A nanobody against the C-terminal region of Epilithonimonas TonB

A phenylalanine stands out at this site on the target, the C-terminal region of TonB from Epilithonimonas. It belongs to a helical stretch that otherwise offers the binder mostly polar side chains and a small alanine, beside a strand at the end of the chain. The binder is a 120-residue nanobody, numbered sequentially and not by an antibody scheme. All structures and effects described here are computed, not measured in experiments.

Target sequence: MKKILLLFVLLFSVTAFSQEKNENEVFEAVDKAATFEGGISSFRNEFAKNVDTKKVQGKGTFRTVMTFVVEKDGTISELKANGENQSFNEQAVKAMKKIKTKWSPAKKDGTTVRSRFKFPAAINI

Starting nanobody: EVQLVESGGGLVQPGGSLRLSCTTSTSIFSAYLMGWYRQAPGKQRELVASIFRSGIMFYADSMKGRFTISRDNARNTVFLEMNNLTTEDTAVYYCNAVVFRRGGGHRDYWGQGTQVTVSS

A model of the two together, with the target as the first chain:
């Protein structure tokens, strides 16, 4: 009785670990890319609307590249901004967090998957 | 009745440069967004660059940093500086303006286009 129960617990643990590993994979190459309602132009519009440009320090043109994961439920995670102007990076991240519309997630082999998205933007102040 | 007038297109050799201009004929100065699109024969129209009134800008990745959009709000003019041109840049270039309406919604306005031809 007790030895049989221990074997069942071990089997469930092994399958749980395997499934969790597959569930966490972030795909760089997919069959259908993640999409935003109204397309990339709608996403750009929502981003640009949300940037508090008065809080960006400096003068001239600054670039940032935002990267994030589009999750299977259409939310975003692992949001980072990399660019030459730290205040623009900070305002870009804040602007992204204000976007409430969910993505349609990526698909690979007919299956919904987590995928990485790259979003470059610039500002002239 | 908003009109957009493009200028600055023409024939240029590979490696050359052009500056496109787009001027509005009305009080479209309140345009939320202006941009440049292009269409090569047999291709879909694609974004080249866009600039919001706030100064936020987007560029298509295929431009490889060779193009610069700018806006002179006082003259109701948007520019596209194009450098290191190649034959793949041959297309009709269109100016676009997006104007938000009072009460919501928006309207897109398009110019007639200006031809850019990159050829030896």
């Amino acid at each position: 009785m007790k030895k049989i129960l221990l074997l069942f617990v071990l089997l469930f643990s092994v399958t749980a670990f395997s499934q969790e590993k597959n569930e966490n994979e972030v795909f760089e190459a997919v069959d259908k890319a993640a999409t935003f309602e109204g397309g990339i132009s709608s996403f750009r519009n929502e981003f640009a609307k949300n940037v508090d440009t008065k809080k960006v320090q400096g003068k001239g043109t600054f670039r940032t590249v935002m990267t994030f994961v589009v999750e299977k439920d259409g939310t975003i995670s692992e949001l980072k901004a990399n660019g030459e102007n730290q205040s623009f990076n900070e305002q870009a991240v804040k602007a992204m967090k204000k976007i409430k519309t969910k993505w349609s997630p990526a698909k690979k082999d007919g299956t919904t998957v987590r995928s990485r998205f790259k979003f470059p933007a610039a500002i002239n102040i | 009745e908003v009109q957009l007038v493009e200028s600055g297109g023409g024939l240029v050799q590979p490696g050359g440069s052009l500056r496109l201009s787009c001027t509005t004929s009305t009080s479209i100065f309140s345009a939320y967004l202006m941009g440049w699109y292009r269409q090569a024969p047999g291709k879909q129209r694609e974004l080249v660059a866009s600039i919001f009134r706030s100064g936020i800008m987007f560029y298509a990745d295929s431009m490889k940093g060779r193009f610069t959009i700018s806006r002179d709000n006082a003259r109701n003019t948007v520019f596209l500086e194009m450098n290191n041109l190649t034959t793949e840049d041959t297309a009709v270039y269109y100016c676009n303006a997006v104007v938000f309406r009072r009460g919501g919604g928006h309207r897109d306005y398009w110019g007639q286009g200006t031809q850019v031809t990159v050829s030896s």

At the start, most contact comes from the binder's CDR2. Its Phe58 lies against that target phenylalanine, Phe47, and against Arg44, Phe119 and Ala121. Binder Ile56 and Phe52 also meet the helical face, while Gly55 and Met57 make backbone hydrogen bonds to the target strand. In CDR1, Tyr32 bonds to the backbone of target Asn45. All edits are in the binder. Each mutant is built on and compared with the baseline, the best design so far, and its edits are kept only if it improves on it.

The first mutant, Ile56Thr with Met57Tyr, is predicted to bind much worse. In the baseline, Ile56 rests on target Ala48, Val51, Thr53, Phe88 and Ile123, and Met57 lies along target residues 122 to 124. The mutant cannot be placed reliably, so its contacts are unknown. A smaller, polar threonine may suit that largely hydrophobic patch poorly, but the pair does not show which edit matters.

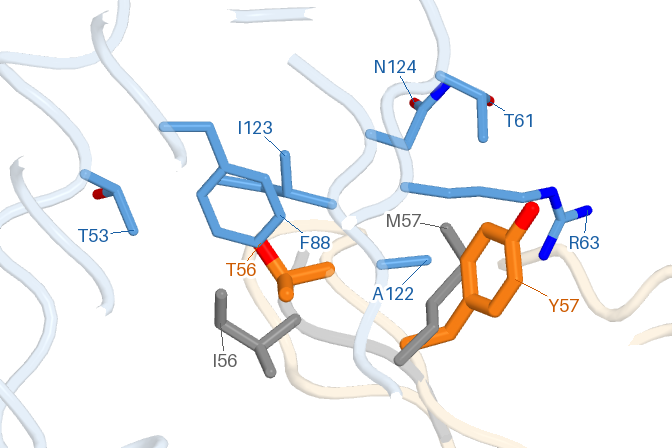
Ile56Thr and Met57Tyr laid onto the baseline pose near target Thr53, Phe88 and Ala122 to Asn124, with old side chains in gray, new ones in orange and target residues in blue. Throughout, dashed lines are the polar contacts of just the one model drawn; the text counts only contacts that most of the models share.

Met57Tyr alone is predicted to diminish binding sharply, so it could account for the previous result. Tyrosine keeps the backbone bond to target Ala122, still lies along Ala122, Ile123 and Asn124, and also reaches Thr61. Binder Tyr59 gains target Pro120 and Ala122. These contacts do not explain the loss.

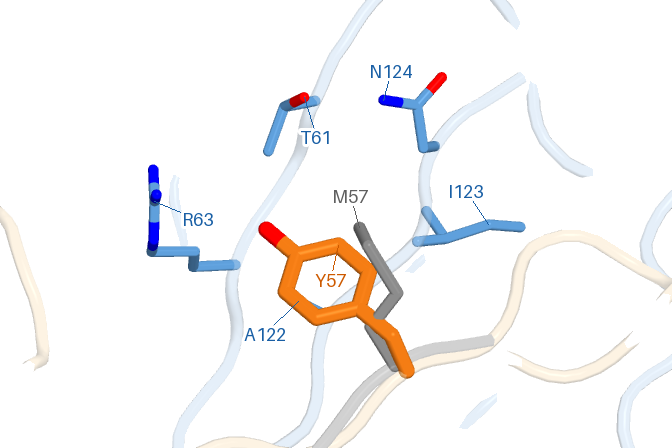
Met57Tyr beside target Thr61, Arg63, Ala122, Ile123 and Asn124.

Phe52Leu is also predicted to bind far worse. Phenylalanine spans target Asn45 and Ala48, whereas leucine reaches only Ala48, and a new contact between binder Leu47 and target Arg44 does not compensate. A flat ring probably covers this part of the helix better than a branched side chain.

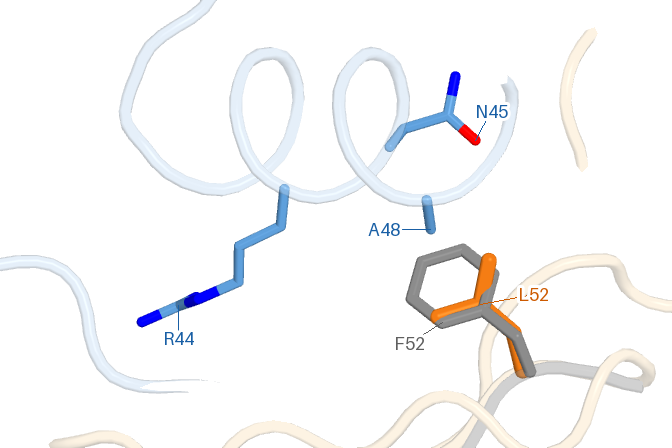
Phe52Leu with target Arg44, Asn45 and Ala48.

Ser54Thr with Ile56Tyr brings a large drop in predicted binding. The original serine only grazes target Thr53 and Asn124, while the isoleucine sits among hydrophobic side chains. No dependable model of this complex emerges. Tyrosine may be too bulky for the isoleucine's place, though the edits are not separated.

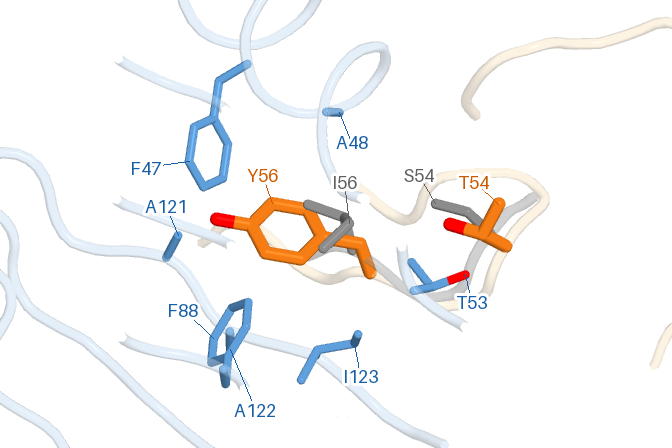
Ile56Tyr and Ser54Thr laid onto the baseline pose, with target Phe47, Ala48, Thr53, Phe88 and Ile123.

Gly55Leu is predicted to boost binding and enters the baseline. The backbone bond to target Asn124 survives, and the new side chain rests on target Thr53. Binder Leu33 gains target Ser41, binder Asp61 forms a salt bridge with target Lys118, and binder Phe52 trades target Asn45 for Lys49. Binder Ile56 lets go of target Thr53 and Phe88. The benefit may come from this resettling as much as from the leucine's own contact.

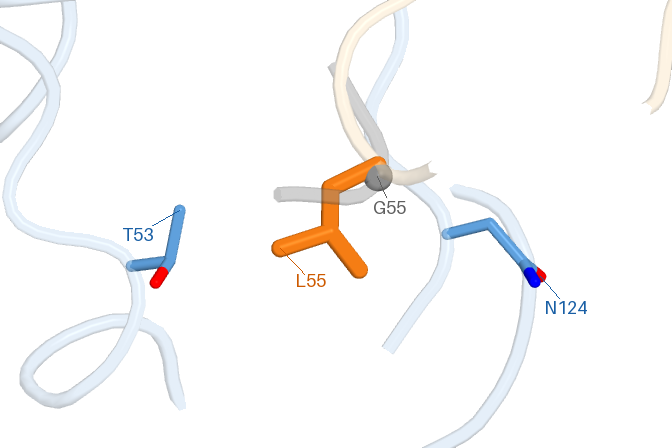
Gly55Leu next to target Thr53 and Asn124.

With Met57Leu, the nanobody is predicted to bind much worse. The pose shifts, and residue 57 leaves the target strand, giving up its backbone bond to Ala122, to lie on Phe47 and Ala48 of the helix. Binder Leu55 moves from target Thr53 to Ala48. Although both side chains are hydrophobic, the unbranched, flexible methionine seems to fit along the strand in a way leucine does not.

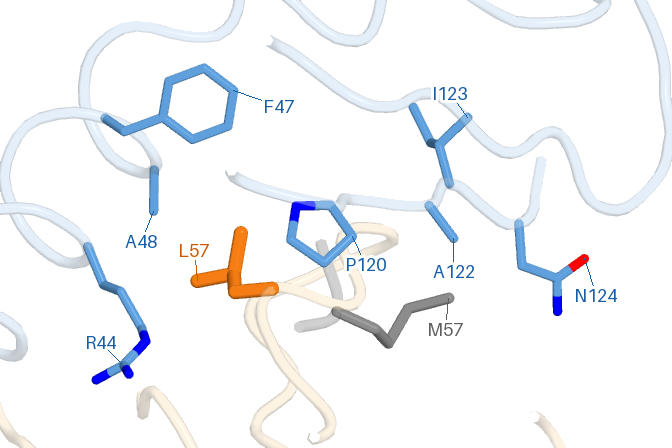
Met57Leu between target Phe47 and Ala48 and residues Ala122 to Asn124.

Ser54Asn is predicted to diminish binding. Serine has no lasting contact in this baseline, while asparagine bonds to the backbone of target Ala48 and touches Thr53. However, binder Leu55 loses target Thr53, Leu33 loses target Ser41 and Phe52 returns from target Lys49 to Asn45. The added hydrogen bond apparently does not pay for the rearrangement around it.

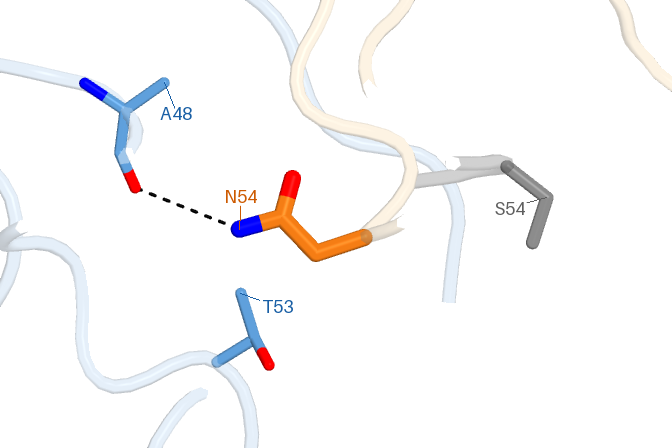
Ser54Asn with target Ala48 and Thr53, the old binder laid onto the new pose.

Ser30Asn leaves predicted binding essentially unchanged and is not kept. Neither side chain at this CDR1 position stays in contact with the target, which probably explains why the swap matters so little.

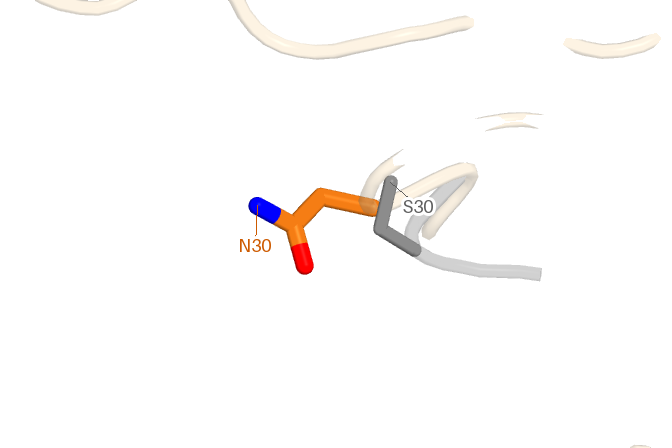
Ser30Asn, with no target residue close enough to be drawn.

Phe52Tyr with Ser54Asn is predicted to bind about as well as the baseline, which stays in place. Tyrosine covers target Ala48 and Lys49 just as phenylalanine does. Asn54 now only brushes target Asn124, and binder Leu55 loses target Thr53. Since Ser54Asn alone is unfavorable, the tyrosine seems to offset it, perhaps by keeping the ring in place on the helix.

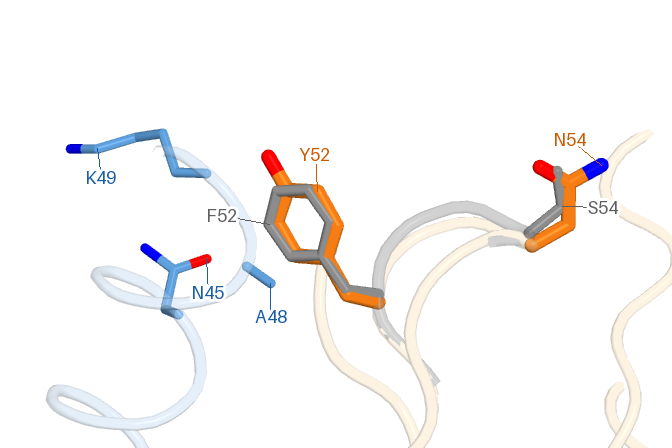
Phe52Tyr and Ser54Asn, with target Asn45, Ala48 and Lys49.

Ser54Asn with Met57Leu is predicted to diminish binding greatly. The previously free residue 54 touches target Ile123 and hydrogen-bonds to the backbone of Asn124, while binder Leu55 loses its own bond there. The pose shifts again, with Leu57 leaving the strand's end for target Arg44, Phe47, Ala48 and Phe119. As with Met57Leu alone, the new contacts do not appear to replace what methionine provides.

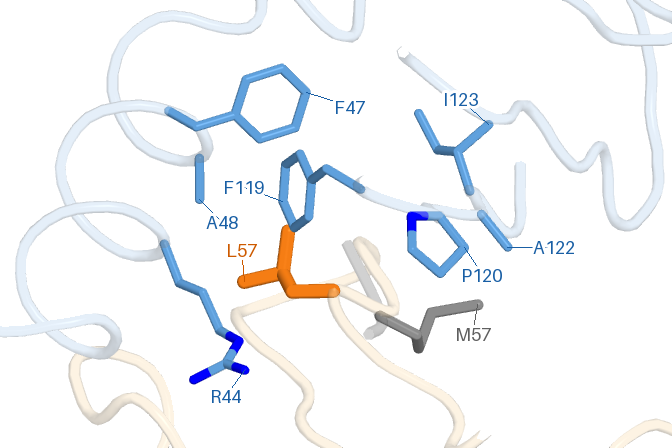
Met57Leu among target Arg44, Phe47, Ala48 and Phe119.

Phe52His with Leu55Gly is predicted to bind better and becomes the baseline. Histidine keeps the ring's contacts with target Ala48 and Lys49, and both touches and hydrogen-bonds to Asn45. The restored glycine gives up target Thr53 and the bond to Asn124, only skimming Ala122. Binder Tyr32 settles on target Asn45, and binder Ile56 gains target Phe47 and Phe88. Because Leu55Gly undoes the earlier edit, this mutant differs from the start only by Phe52His, which therefore earns the gain over the start. A polar ring plausibly suits a surface where an amide lies next to an alanine.

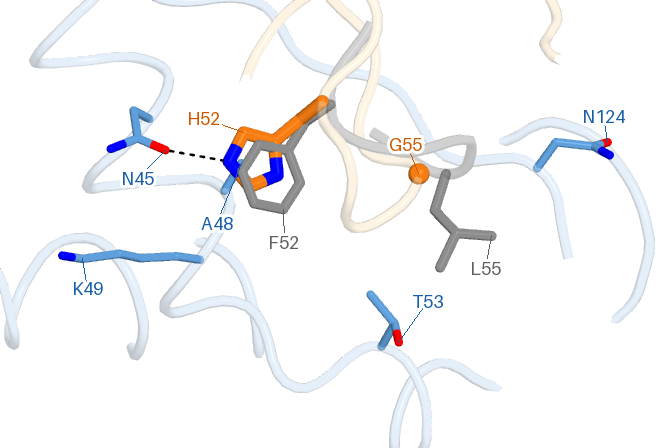
Phe52His and Leu55Gly, with target Asn45, Ala48, Lys49, Thr53 and Asn124.

His52Leu with Ser54Asn is predicted to bind far worse. Leucine holds target Ala48 and Lys49 but loses Asn45 altogether, and Asn54 bonds to the backbone of Ala48, which serine only grazes. Binder Tyr32 also leaves target Asn45, and binder Ile56 exchanges target Phe47 for Thr53. Each new residue is unfavorable alone in an earlier baseline, so both may contribute.

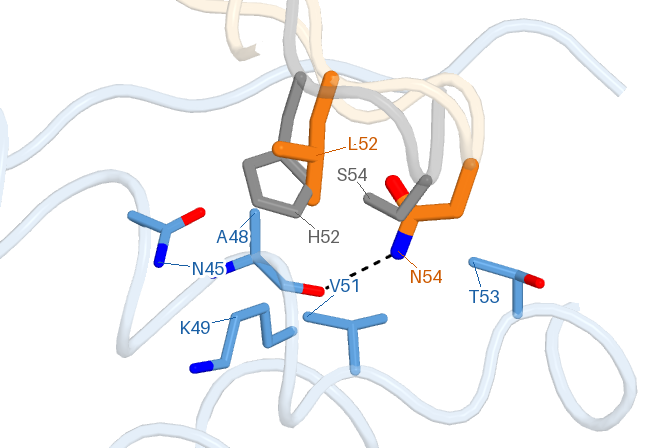
His52Leu and Ser54Asn, with target Asn45, Ala48, Lys49, Val51 and Thr53.

For Leu33Thr with Tyr59Phe, the prediction is diminished binding. Leucine in CDR1 reaches target Ser41 and Arg44, and the shorter threonine keeps neither. Phe59 rests on target Ala122 as the tyrosine does. The lost contacts point to position 33, though a role for the missing hydroxyl at 59 cannot be excluded.

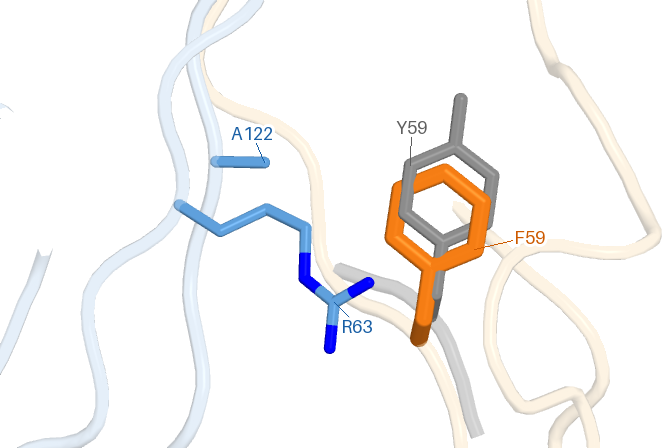
Tyr59Phe near target Arg63 and Ala122.

Gly55Arg with Phe58Ser is predicted to bind much worse. Arginine, like the glycine, makes only glancing contact with the target strand. Serine bonds to the backbone of target Pro120 but abandons the ring's contacts with Arg44, Phe47, Phe119 and Ala121. Emptying this aromatic niche between helix and strand is the likelier cause, although neither edit is tested alone.

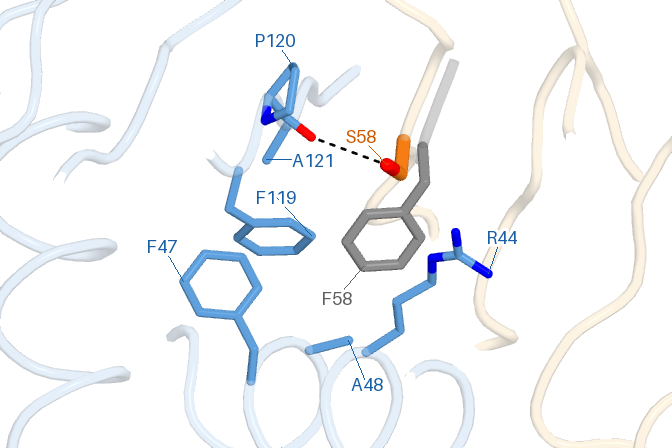
Phe58Ser with target Arg44, Phe47, Phe119, Pro120 and Ala121.

Ile56Trp is predicted to diminish binding steeply. Tryptophan retains the isoleucine's target partners, Phe47, Ala48, Val51, Phe88 and Ile123, and adds Ala121 and Ala122. Around it, binder Tyr32 loses target Asn45, His52 loses target Lys49 and Met57 loses target Asn124. The large ring probably overfills the pocket and lifts its neighbors, so a wider reach does not mean a better fit.

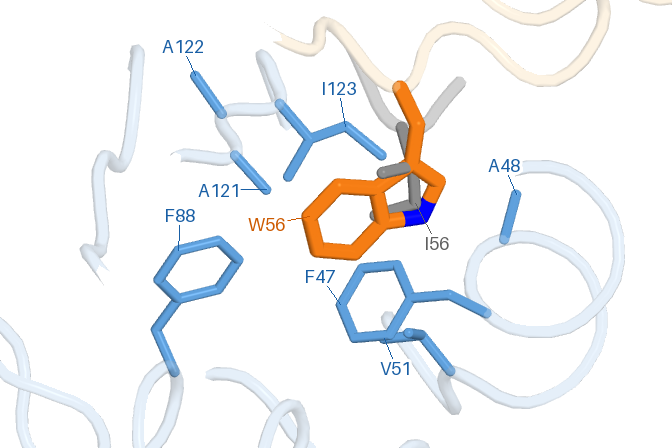
Ile56Trp among target Phe47, Ala48, Val51, Phe88 and Ala121 to Ile123.

Ser54Gly with Tyr59Arg is predicted to bind worse. Position 54 is only marginally in contact before and after. At 59, the tyrosine's contact with target Ala122 gives way to an arginine close to target Arg63. Repulsion between the positive charges is a reasonable explanation, though glycine might also loosen the loop.

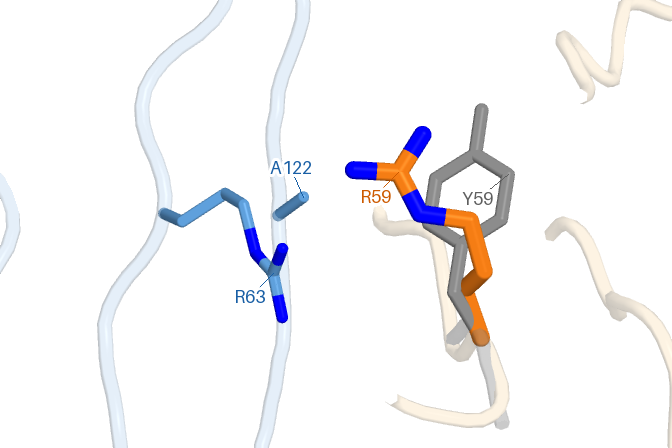
Tyr59Arg near target Arg63 and Ala122.

Leu33Trp with Phe58Arg is predicted to bind far worse. Both original residues touch target Arg44, with Leu33 also on Ser41 and Phe58 in its aromatic niche. The mutant's placement is too uncertain to read contacts from. An arginine in a hydrophobic site beside target Arg44 would be expected to fit badly, but the bulky tryptophan may share responsibility.

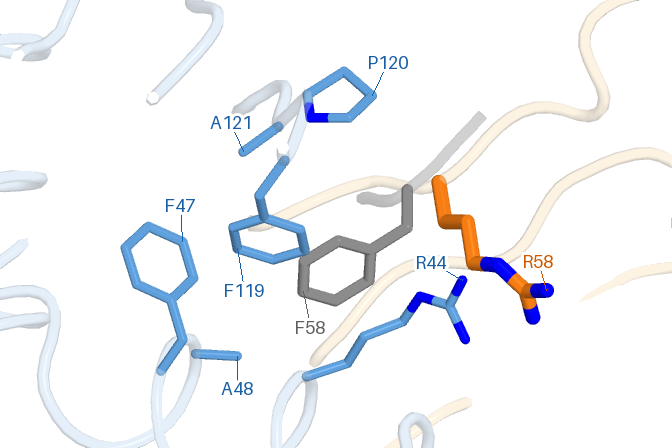
Phe58Arg laid among target Arg44, Phe47, Ala48, Phe119 and Ala121.

His52Phe with Phe100Leu is predicted to diminish binding. Phenylalanine at 52 still touches target Asn45 and Ala48 but lacks the hydrogen bond and the Lys49 contact. In CDR3, Phe100 lies on target Ser42 and Asn45, and leucine keeps neither. Binder Tyr32, Leu33 and Tyr59 also lose contacts, while Gly55 regains its bond to target Asn124. Reversing the histidine could explain the decline by itself, leaving the importance of Phe100 uncertain.

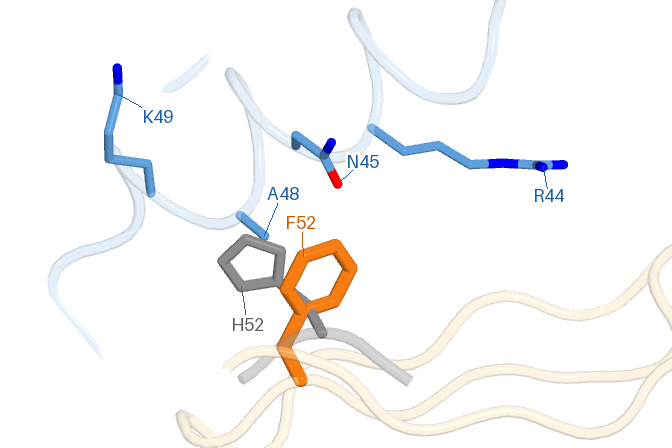
His52Phe with target Arg44, Asn45, Ala48 and Lys49.

The best design overall is the starting nanobody with the single edit Phe52His. It is predicted to bind much better than the start, and its interface is modelled with confidence.

Final nanobody: EVQLVESGGGLVQPGGSLRLSCTTSTSIFSAYLMGWYRQAPGKQRELVASIHRSGIMFYADSMKGRFTISRDNARNTVFLEMNNLTTEDTAVYYCNAVVFRRGGGHRDYWGQGTQVTVSS

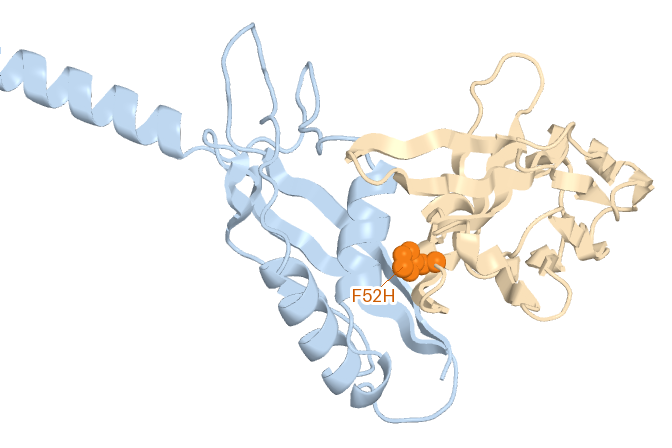
The whole final complex, with the target in pale blue, the binder in pale orange and the changed side chain, His52, as orange spheres.

Against this target, the predictions favor a CDR2 that bridges the helix and the terminal strand. Binder position 52 does best with a ring that covers target Ala48 and Lys49 and can hydrogen-bond to Asn45, as histidine does. Position 56 favors a medium hydrophobic side chain, isoleucine, in the pocket of target Phe47, Ala48, Val51, Phe88 and Ile123. Position 57 favors methionine along the strand, with its backbone bonded to target Ala122. Phenylalanine at 58 fills the niche by target Phe47 and Phe119, though it is only ever replaced alongside another edit.

Around this core, the models place binder Tyr32 and Phe100 on target Asn45, Leu33 on target Ser41 and Arg44, an aromatic residue at 59 on target Ala122, and Asp61 in a salt bridge with target Lys118. Position 55 accepts glycine or leucine, and position 30 tolerates asparagine. The predictions argue against leucine at 52, tryptophan at 56, and leucine or tyrosine at 57, and show no benefit from replacing Ser54. More tentatively, they disfavor a small polar residue at 33, 56 or 58, and positive charge next to target Arg44 or Arg63. An added hydrogen bond or contact is expected to help little if it unseats the core residues.